This site on a PilZ domain-containing protein from Thalassoglobus poses a problem of mixed chemistry: oily side chains lie among charged ones on its strands and loops. A binder must cover the former without burying the latter unpaired. Ours is a nanobody, with binding loops CDR1 to CDR3, and both chains are numbered sequentially. All structures and binding effects here are computed estimates, still to be tested by experiment.

Target: MSSSSKSTSETSTPVCRRKGERSPLPVEVKILVAERAISGIVRDVTMDTKGGGHAIGISLMHFEPLSVDSEYVCQTVTQVKQLPGEFKVQVRWCRYFEDEAFVSGGIIQ

Starting binder: QVQLQESGGGLVQPGGSLRLSCAASGTSFRLFASGWYRQAPGKERELVASIILGDMTAYAESVEGRFTISRDNVKNTLYLQMNSLKPEDTAMYYCRDIRSSSWGQGTQVTVSS

Here is the predicted structure of the unmutated complex.
């Protein structure tokens, strides 16, 4: 997206647009954090239209913070064709919302 | 501890409408990540709709444009408005709170002429 940098009034919150086809995918996941599993929801995935239609990007909602640049193993609760039952996400950004809810975007490894 | 109770299911003709409700009880509970799932006979339970913080919603492709998820945080209640019902929508419908991993007991929706 070549024009998104014109707004200079934004503080520390980057506008991040993933390339590729975005698909809503309301799939519950477990996110493995250290020795625990925390609950989350996939919001959408970015599909690789050049590489045969597998997911390459993801947006998640979850209920404790994740570290940017860290990798986490995720497991789907319900099988869907866009995601394997287990996959890794490298978190590229994480934003807090109120009441201990967070949204993250990342790259599926 | 969270307890979820669904209601509003029933028998309806194709093209009809139903509104499902899910009353939540427990200590200071808010429905920030909640969803409706359904299970038809002989099939696996599938996600129908979810609602998360900021009233962001997502829908299964098979129901998009026909079903609407919403919530009332004062009543601690989750809703599913189901319009233009089809026989394929026949299933037991379950409320889920994702934060607590809680399920309701389900309410039956039957769409039959």
């Amino acid at each position: 997206m070549s024009s998104s940098s014109k707004s200079t009034s934004e503080t520390s919150t980057p506008v991040c647009r993933r390339k590729g086809e975005r698909s809503p995918l309301p799939v519950e996941v477990k996110i493995l954090v250290a020795e625990r599993a925390i609950s989350g929801i996939v919001r959408d995935v970015t599909m690789d239209t050049k590489g045969g239609g597998h997911a390459i990007g993801i947006s998640l909602m979850h209920f404790e913070p994740l570290s940017v640049d860290s990798e986490y193993v995720c497991q789907t609760v319900t099988q869907v064709k866009q995601l394997p039952g287990e996959f890794k996400v490298q978190v590229r950004w994480c934003r807090y919302f109120e009441d201990e809810a967070f949204v993250s975007g990342g790259i599926i490894q | 501890q969270v307890q979820l109770q669904e209601s509003g299911g029933g028998l309806v003709q194709p093209g009809g409408s139903l509104r499902l409700s899910c009353a939540a009880s427990g200590t200071s509970f808010r429905l920030f990540a909640s969803g409706w799932y359904r299970q038809a006979p002989g099939k696996e339970r599938e996600l129908v709709a979810s609602i998360i913080l900021g009233d962001m919603t997502a829908y299964a492709e098979s129901v998009e444009g026909r079903f609407t998820i919403s919530r009332d945080n004062v009543k601690n209640t989750l809703y599913l408005q189901m319009n233009s019902l089809k026989p394929e929508d026949t299933a037991m419908y379950y409320c889920r709170d994702i934060r607590s991993s809680s399920w309701g007991q389900g309410t039956q929706v039957t769409v039959s002429s």

## Design 1: positions 30 and 99

The binder's mutations are Arg30 to Thr in CDR1 and Arg99 to Asp in CDR3. Arg30 forms a salt bridge with target Asp99, while Arg99 hydrogen-bonds to that residue's backbone and rests on target Phe63. Predicted recognition is poorer than in the running best, the starting binder. No reliable pose emerges, but losing two positive charges beside an acidic loop is a plausible cause.

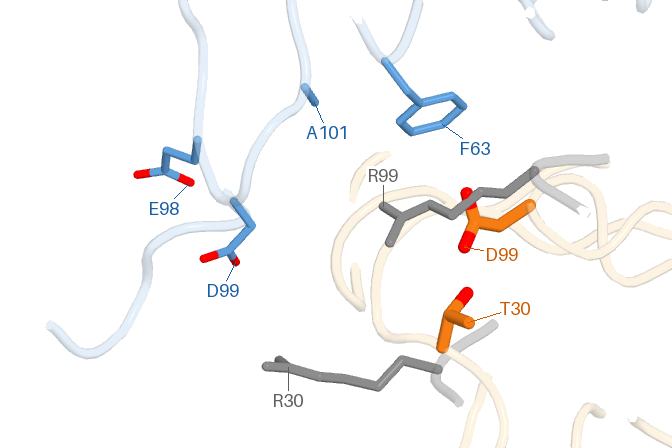
Arg30 to Thr and Arg99 to Asp near target Phe63 and Asp99, with old side chains gray, new ones orange and target residues blue. Only one of the repeated predictions is pictured each time, with dashes for its possible hydrogen bonds; the text counts only contacts that most of the models share.

## Design 2: positions 52 and 53

In CDR2, we change Ile52 to Lys and Leu53 to Ala. Ile52 touches target Ile41, Arg43 and Met61, and Leu53 touches Met61 and Phe97. Predicted binding deteriorates sharply. The pose is uncertain, though a charge and a shortened side chain probably cover this oily patch poorly.

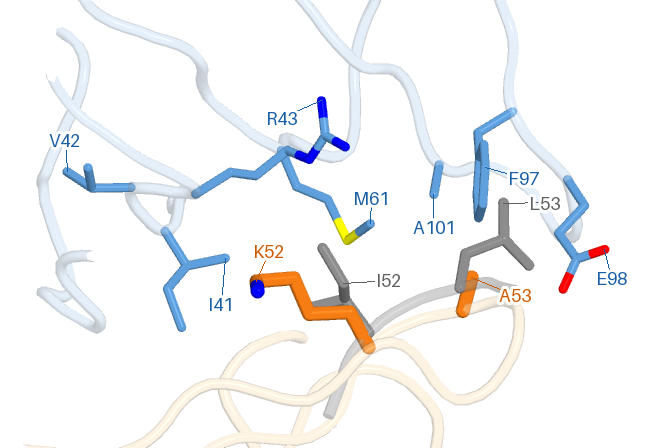
Ile52 to Lys and Leu53 to Ala near target Ile41, Arg43, Met61 and Phe97.

## Design 3: position 98

The mutation is Ile98 to Val in CDR3. Ile98 lies against target Glu28 and Ile41, with a backbone hydrogen bond to Ser39. The binder is predicted to hold on more tightly, and this becomes the running best. Valine keeps Glu28 and Ile41, loses the hydrogen bond and adds Gly40, while CDR1 gains contacts with target Phe97 and Glu98. One carbon fewer may let the binder settle closer.

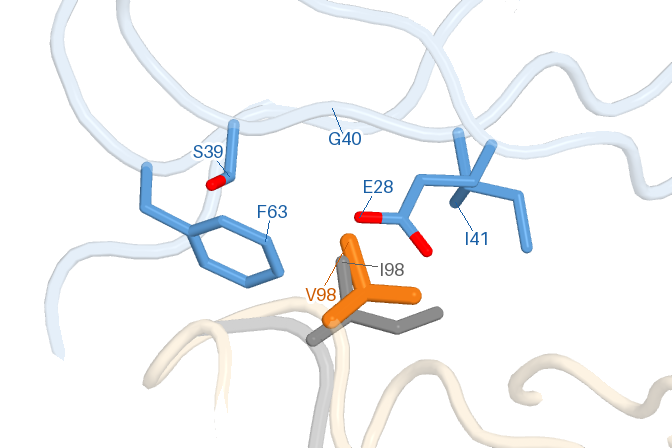
Ile98 to Val beside target Glu28, Gly40 and Ile41.

## Design 4: positions 32 and 54

We combine Phe32 to Ile in CDR1 with Gly54 to Asp in CDR2. Phe32 touches target Met61, Phe63 and residues 97 to 99; Gly54 has no stable partner. Modelled recognition improves over the running best, so both are kept. Ile32 touches only Met61 and Phe63, and Asp54 has no stable partner either. Isoleucine may fit better beside the acidic loop, but either mutation could be responsible.

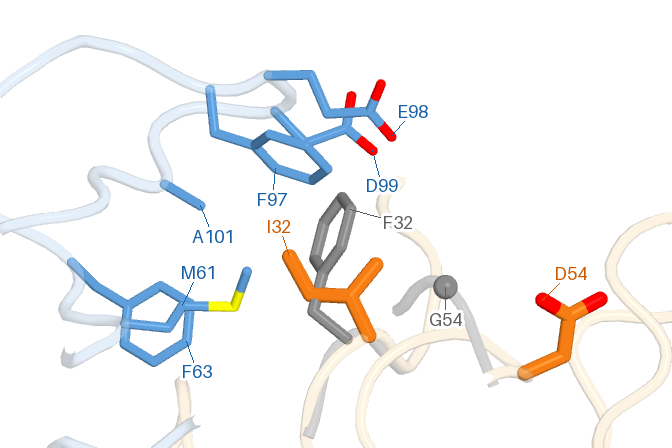
Phe32 to Ile and Gly54 to Asp, with target Met61, Phe63 and Phe97.

## Design 5: positions 34 and 52

Next come Ser34 to Ala and Ile52 to Tyr. Ser34, in CDR1, makes no lasting contact, while Ile52 touches target Pro26, Ile41, Arg43 and Met61. Predicted binding improves, and both mutations join the running best. Tyr52 gives up Pro26 but packs against target Val42 and hydrogen-bonds to its backbone, while Ala34 makes no lasting contact. A ring with a polar tip seems suited to this strand, though Ala34 could help indirectly.

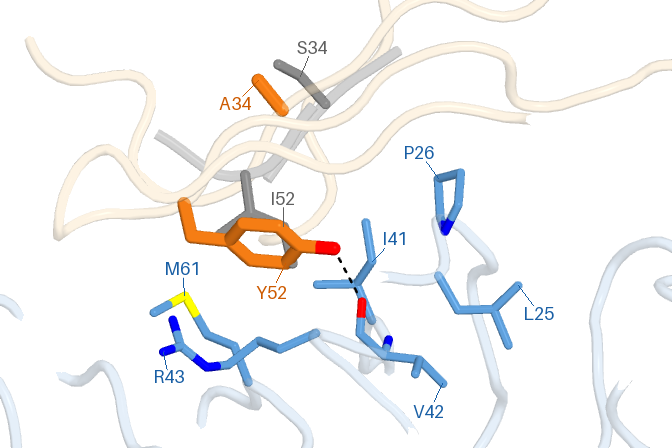
Ser34 to Ala and Ile52 to Tyr, with target Ile41, Val42, Arg43 and Met61.

## Design 6: positions 32 and 101

The mutations are Ile32 to Tyr and, in CDR3, Ser101 to Asp. Ile32 now rests on target Phe63, and Ser101 grazes Ser39. The computed hold is far looser than the running best's. Tyr32 hydrogen-bonds to target Glu98 and Asp101 pairs with target Lys30, but the binder's Arg30 loses its bridge to Asp99. The new contacts may come at the expense of better ones.

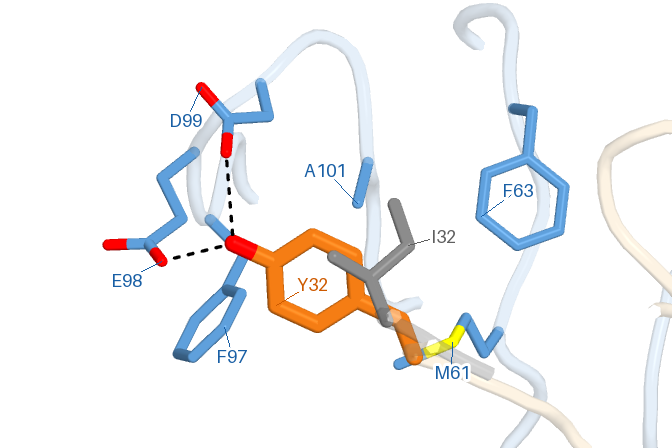
Ile32 to Tyr near target Phe63, Glu98 and Asp99.

## Design 7: positions 32 and 33

We try Ile32 to Phe with Ala33 to Val. Ile32 touches target Phe63, while Ala33 only brushes Ile41, Met61 and Phe63. Predicted recognition is poorer than in the running best. Val33 packs against all three, but Phe32 finds no stable partner and the binder's Arg99 loses its hydrogen bond. Extra bulk in CDR1 may displace CDR3.

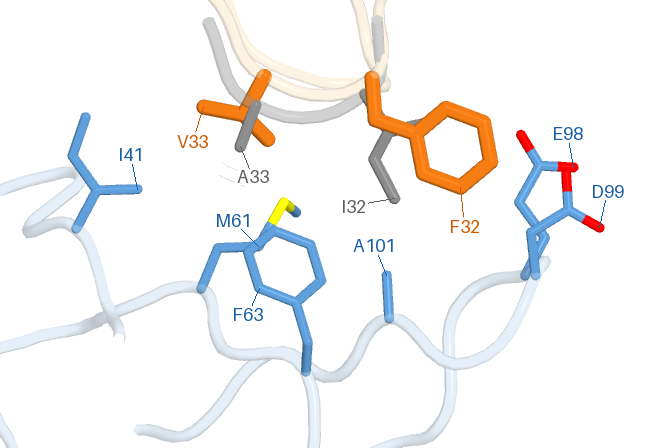
Ile32 to Phe and Ala33 to Val near target Ile41, Met61 and Phe63.

## Design 8: positions 53 and 54

This design carries Leu53 to Phe and Asp54 to Tyr. Leu53 covers target Met61 and Phe97, and in the running best Asp54 now bridges to target Arg43. Modelled binding deteriorates greatly. Phe53 keeps leucine's partners and adds Arg43, while Tyr54 meets target Phe97 and Glu98. These contacts apparently cannot replace the lost charge pair, although either ring could be at fault.

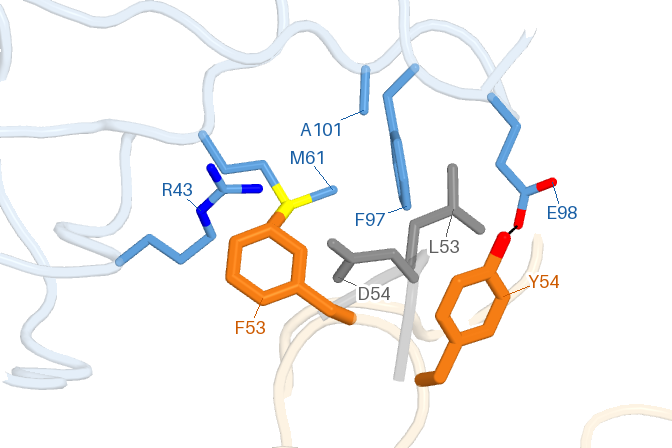
Leu53 to Phe and Asp54 to Tyr near target Arg43, Met61 and Phe97.

## Design 9: positions 50 and 54

Both mutations are in CDR2: Ser50 to His and Asp54 to Trp. Ser50 skims target Pro26 and Ile41; Asp54 pairs with Arg43. The binder is expected to hold on much more loosely. His50 hydrogen-bonds to the Pro26 backbone and Trp54 lies on target Phe97 and Glu98, but the salt bridge and Tyr52's hydrogen bond disappear. Crowding and lost charge may both contribute.

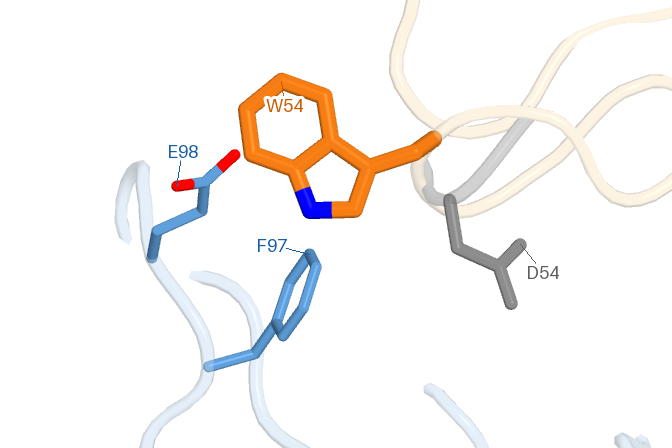
Asp54 to Trp near target Phe97 and Glu98, with the old binder overlaid on the new pose.

## Design 10: position 50

Here the only mutation is Ser50 to Asp, replacing a residue in light contact with target Pro26 and Ile41. Predicted recognition is far poorer than in the running best. Asp50 hardly reaches Pro26, and the binder's Tyr37 loses its hydrogen bond to target Glu28. An unpaired carboxylate is probably costly so near oily residues and another acid.

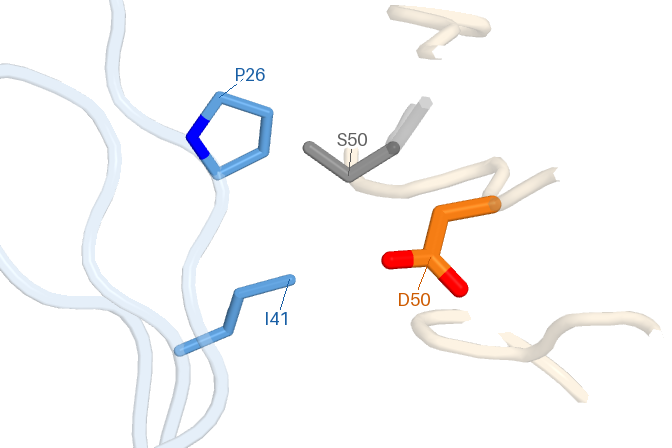
Ser50 to Asp beside target Pro26 and Ile41.

## Design 11: position 32

Ile32 to Tyr now comes alone, replacing the side chain that rests on target Phe63. Computed binding deteriorates steeply. Tyr32 keeps Phe63 and adds a hydrogen bond to target Asp99, so the contacts do not explain the loss. This mutation could, however, account for the outcome of design 6 without Asp101.

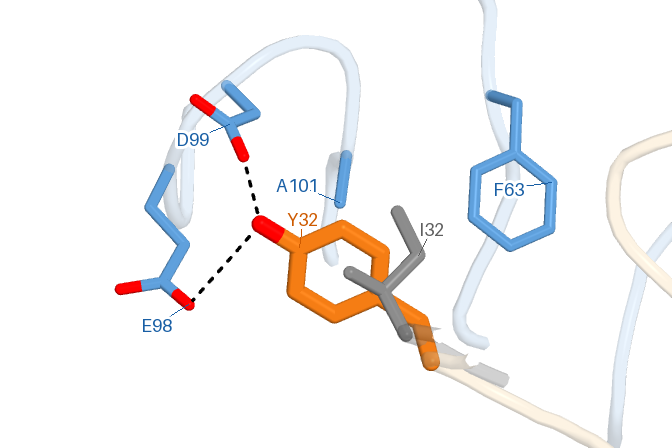
Ile32 to Tyr beside target Phe63 and Asp99.

## Design 12: positions 30 and 50

We pair Arg30 to Ser with Ser50 to Arg. Arg30 bridges to target Glu98 and Asp99, and Ser50 grazes Pro26 and Ile41. The predicted hold is much looser than the running best's. Ser30 has no stable partner. Arg50 bridges to target Glu28, but the binder's Tyr37, Leu47 and Ala58 each lose a packing contact. Position 50 may lack room, and the missing CDR1 bridges may add to the cost.

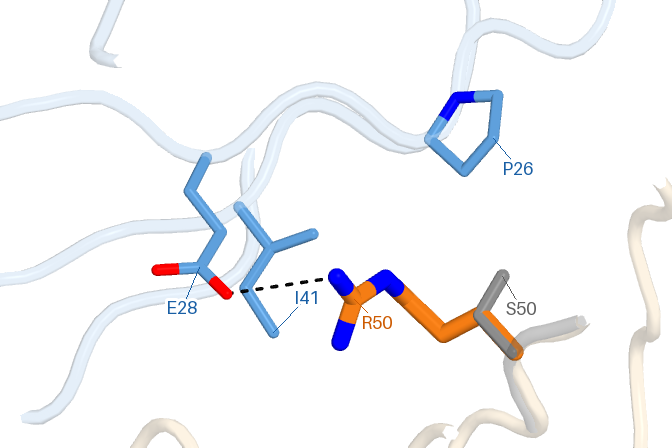
Ser50 to Arg near target Pro26, Glu28 and Ile41, with the old binder overlaid on the new pose.

## Design 13: positions 59 and 99

The mutations are Tyr59 to Val in CDR2 and Arg99 to Lys. Tyr59 brushes target Pro26, while Arg99 contacts Phe63 and the Asp99 backbone. Modelled recognition is poorer than in the running best. Both replacements keep the same contacts, which leaves the cause unclear.

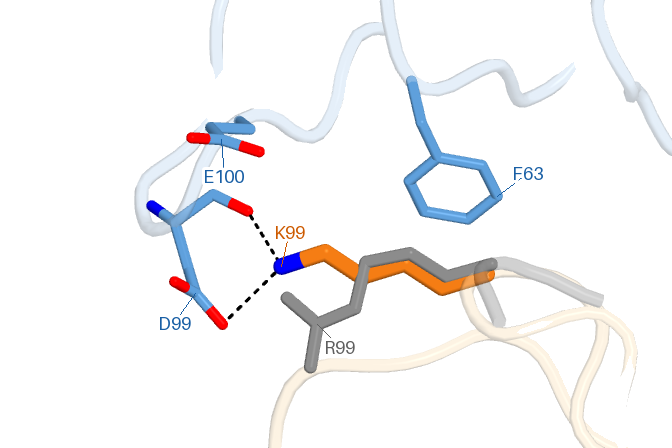
Arg99 to Lys beside target Phe63 and Asp99.

## Design 14: positions 54 and 96

We change Asp54 to Thr and, in CDR3, Arg96 to Phe. The old residues form salt bridges with target Arg43 and Glu28, respectively. Predicted binding deteriorates severely. Thr54 only grazes target Glu98, and Phe96 lies against Glu28 without balancing its charge. Losing both ion pairs is the likely reason, though their shares are unknown.

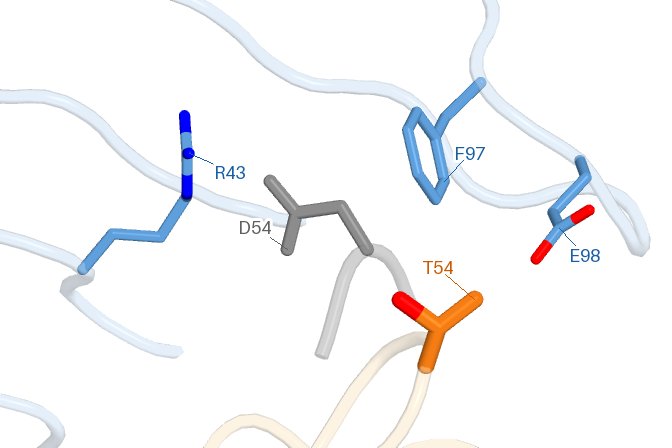
Asp54 to Thr near target Arg43, Phe97 and Glu98.

## Design 15: positions 32 and 52

Ile32 to Phe and Tyr52 to Ile restore two starting residues. Ile32 touches target Phe63, and Tyr52 covers residues 41 to 43 and Met61. The binder is predicted to hold on far more loosely. Phe32 moves toward the target's acidic loop, and Ile52 lacks the hydrogen bond to Val42. This suggests that at least one replaced residue contributed to the earlier gains.

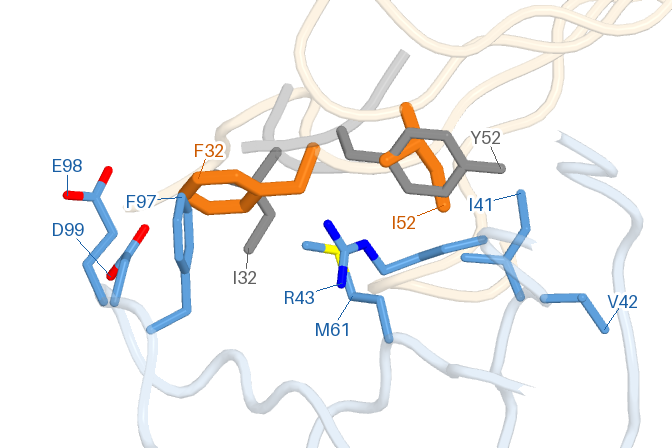
Ile32 to Phe and Tyr52 to Ile near target Val42, Arg43, Met61 and Phe97.

## Design 16: position 99

Arg99 to Gly removes the side chain that lies on target Phe63, at a position hydrogen-bonded to the Asp99 backbone. Computed recognition is far poorer than in the running best. Gly99 scarcely touches Phe63, the hydrogen bond is gone and the pose shifts. Arginine probably helps anchor the binder, and glycine may also loosen CDR3.

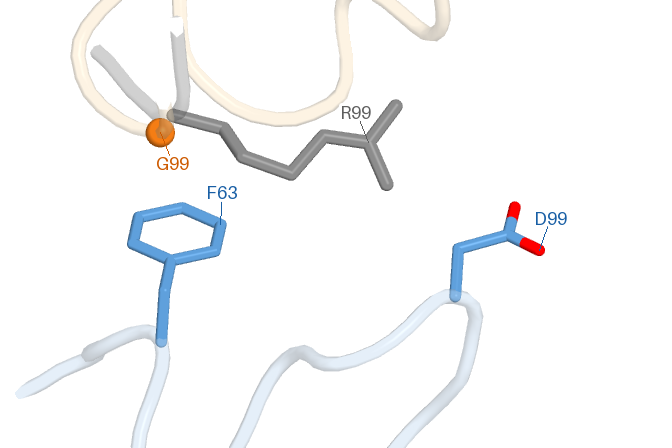
Arg99 to Gly near target Phe63 and Asp99.

## What this target wants

Design 5 is the best overall, with a confidently modelled interface and far better predicted binding than the start. It carries Phe32 to Ile, Ser34 to Ala, Ile52 to Tyr, Gly54 to Asp and Ile98 to Val.

Final binder: QVQLQESGGGLVQPGGSLRLSCAASGTSFRLIAAGWYRQAPGKERELVASIYLDDMTAYAESVEGRFTISRDNVKNTLYLQMNSLKPEDTAMYYCRDVRSSSWGQGTQVTVSS

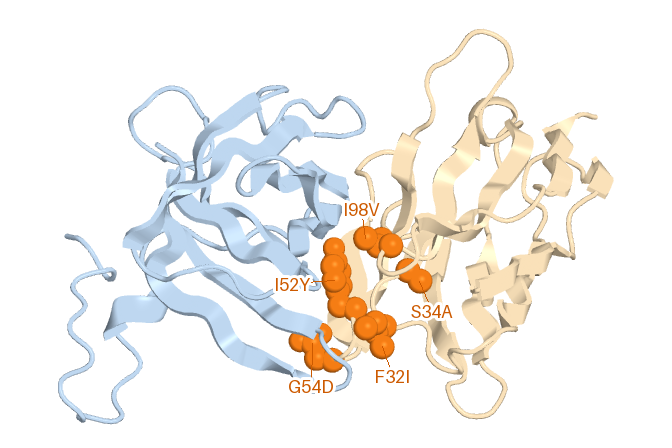
The whole final complex, with the target pale blue, the binder pale orange and the mutated side chains as orange spheres.

The predictions favor compact oily side chains at binder positions 32, 53 and 98 over target Ile41, Met61, Phe63 and Phe97, with Tyr52 reaching the Val42 backbone. Around these, they favor matched charges: the binder's Arg30 with target Glu98 and Asp99, Asp54 with Arg43, and Arg96 with Glu28. The binder's Arg99 lies across Phe63, while its framework residues Tyr37 and Leu47, never mutated here, meet target residues 26 to 28.

They disfavor rings at binder position 32, larger or charged residues at 50, and removal of the arginines or Asp54, although much of this evidence comes from paired mutations. An added hydrogen bond or salt bridge does not by itself improve predicted binding, especially when existing contacts give way.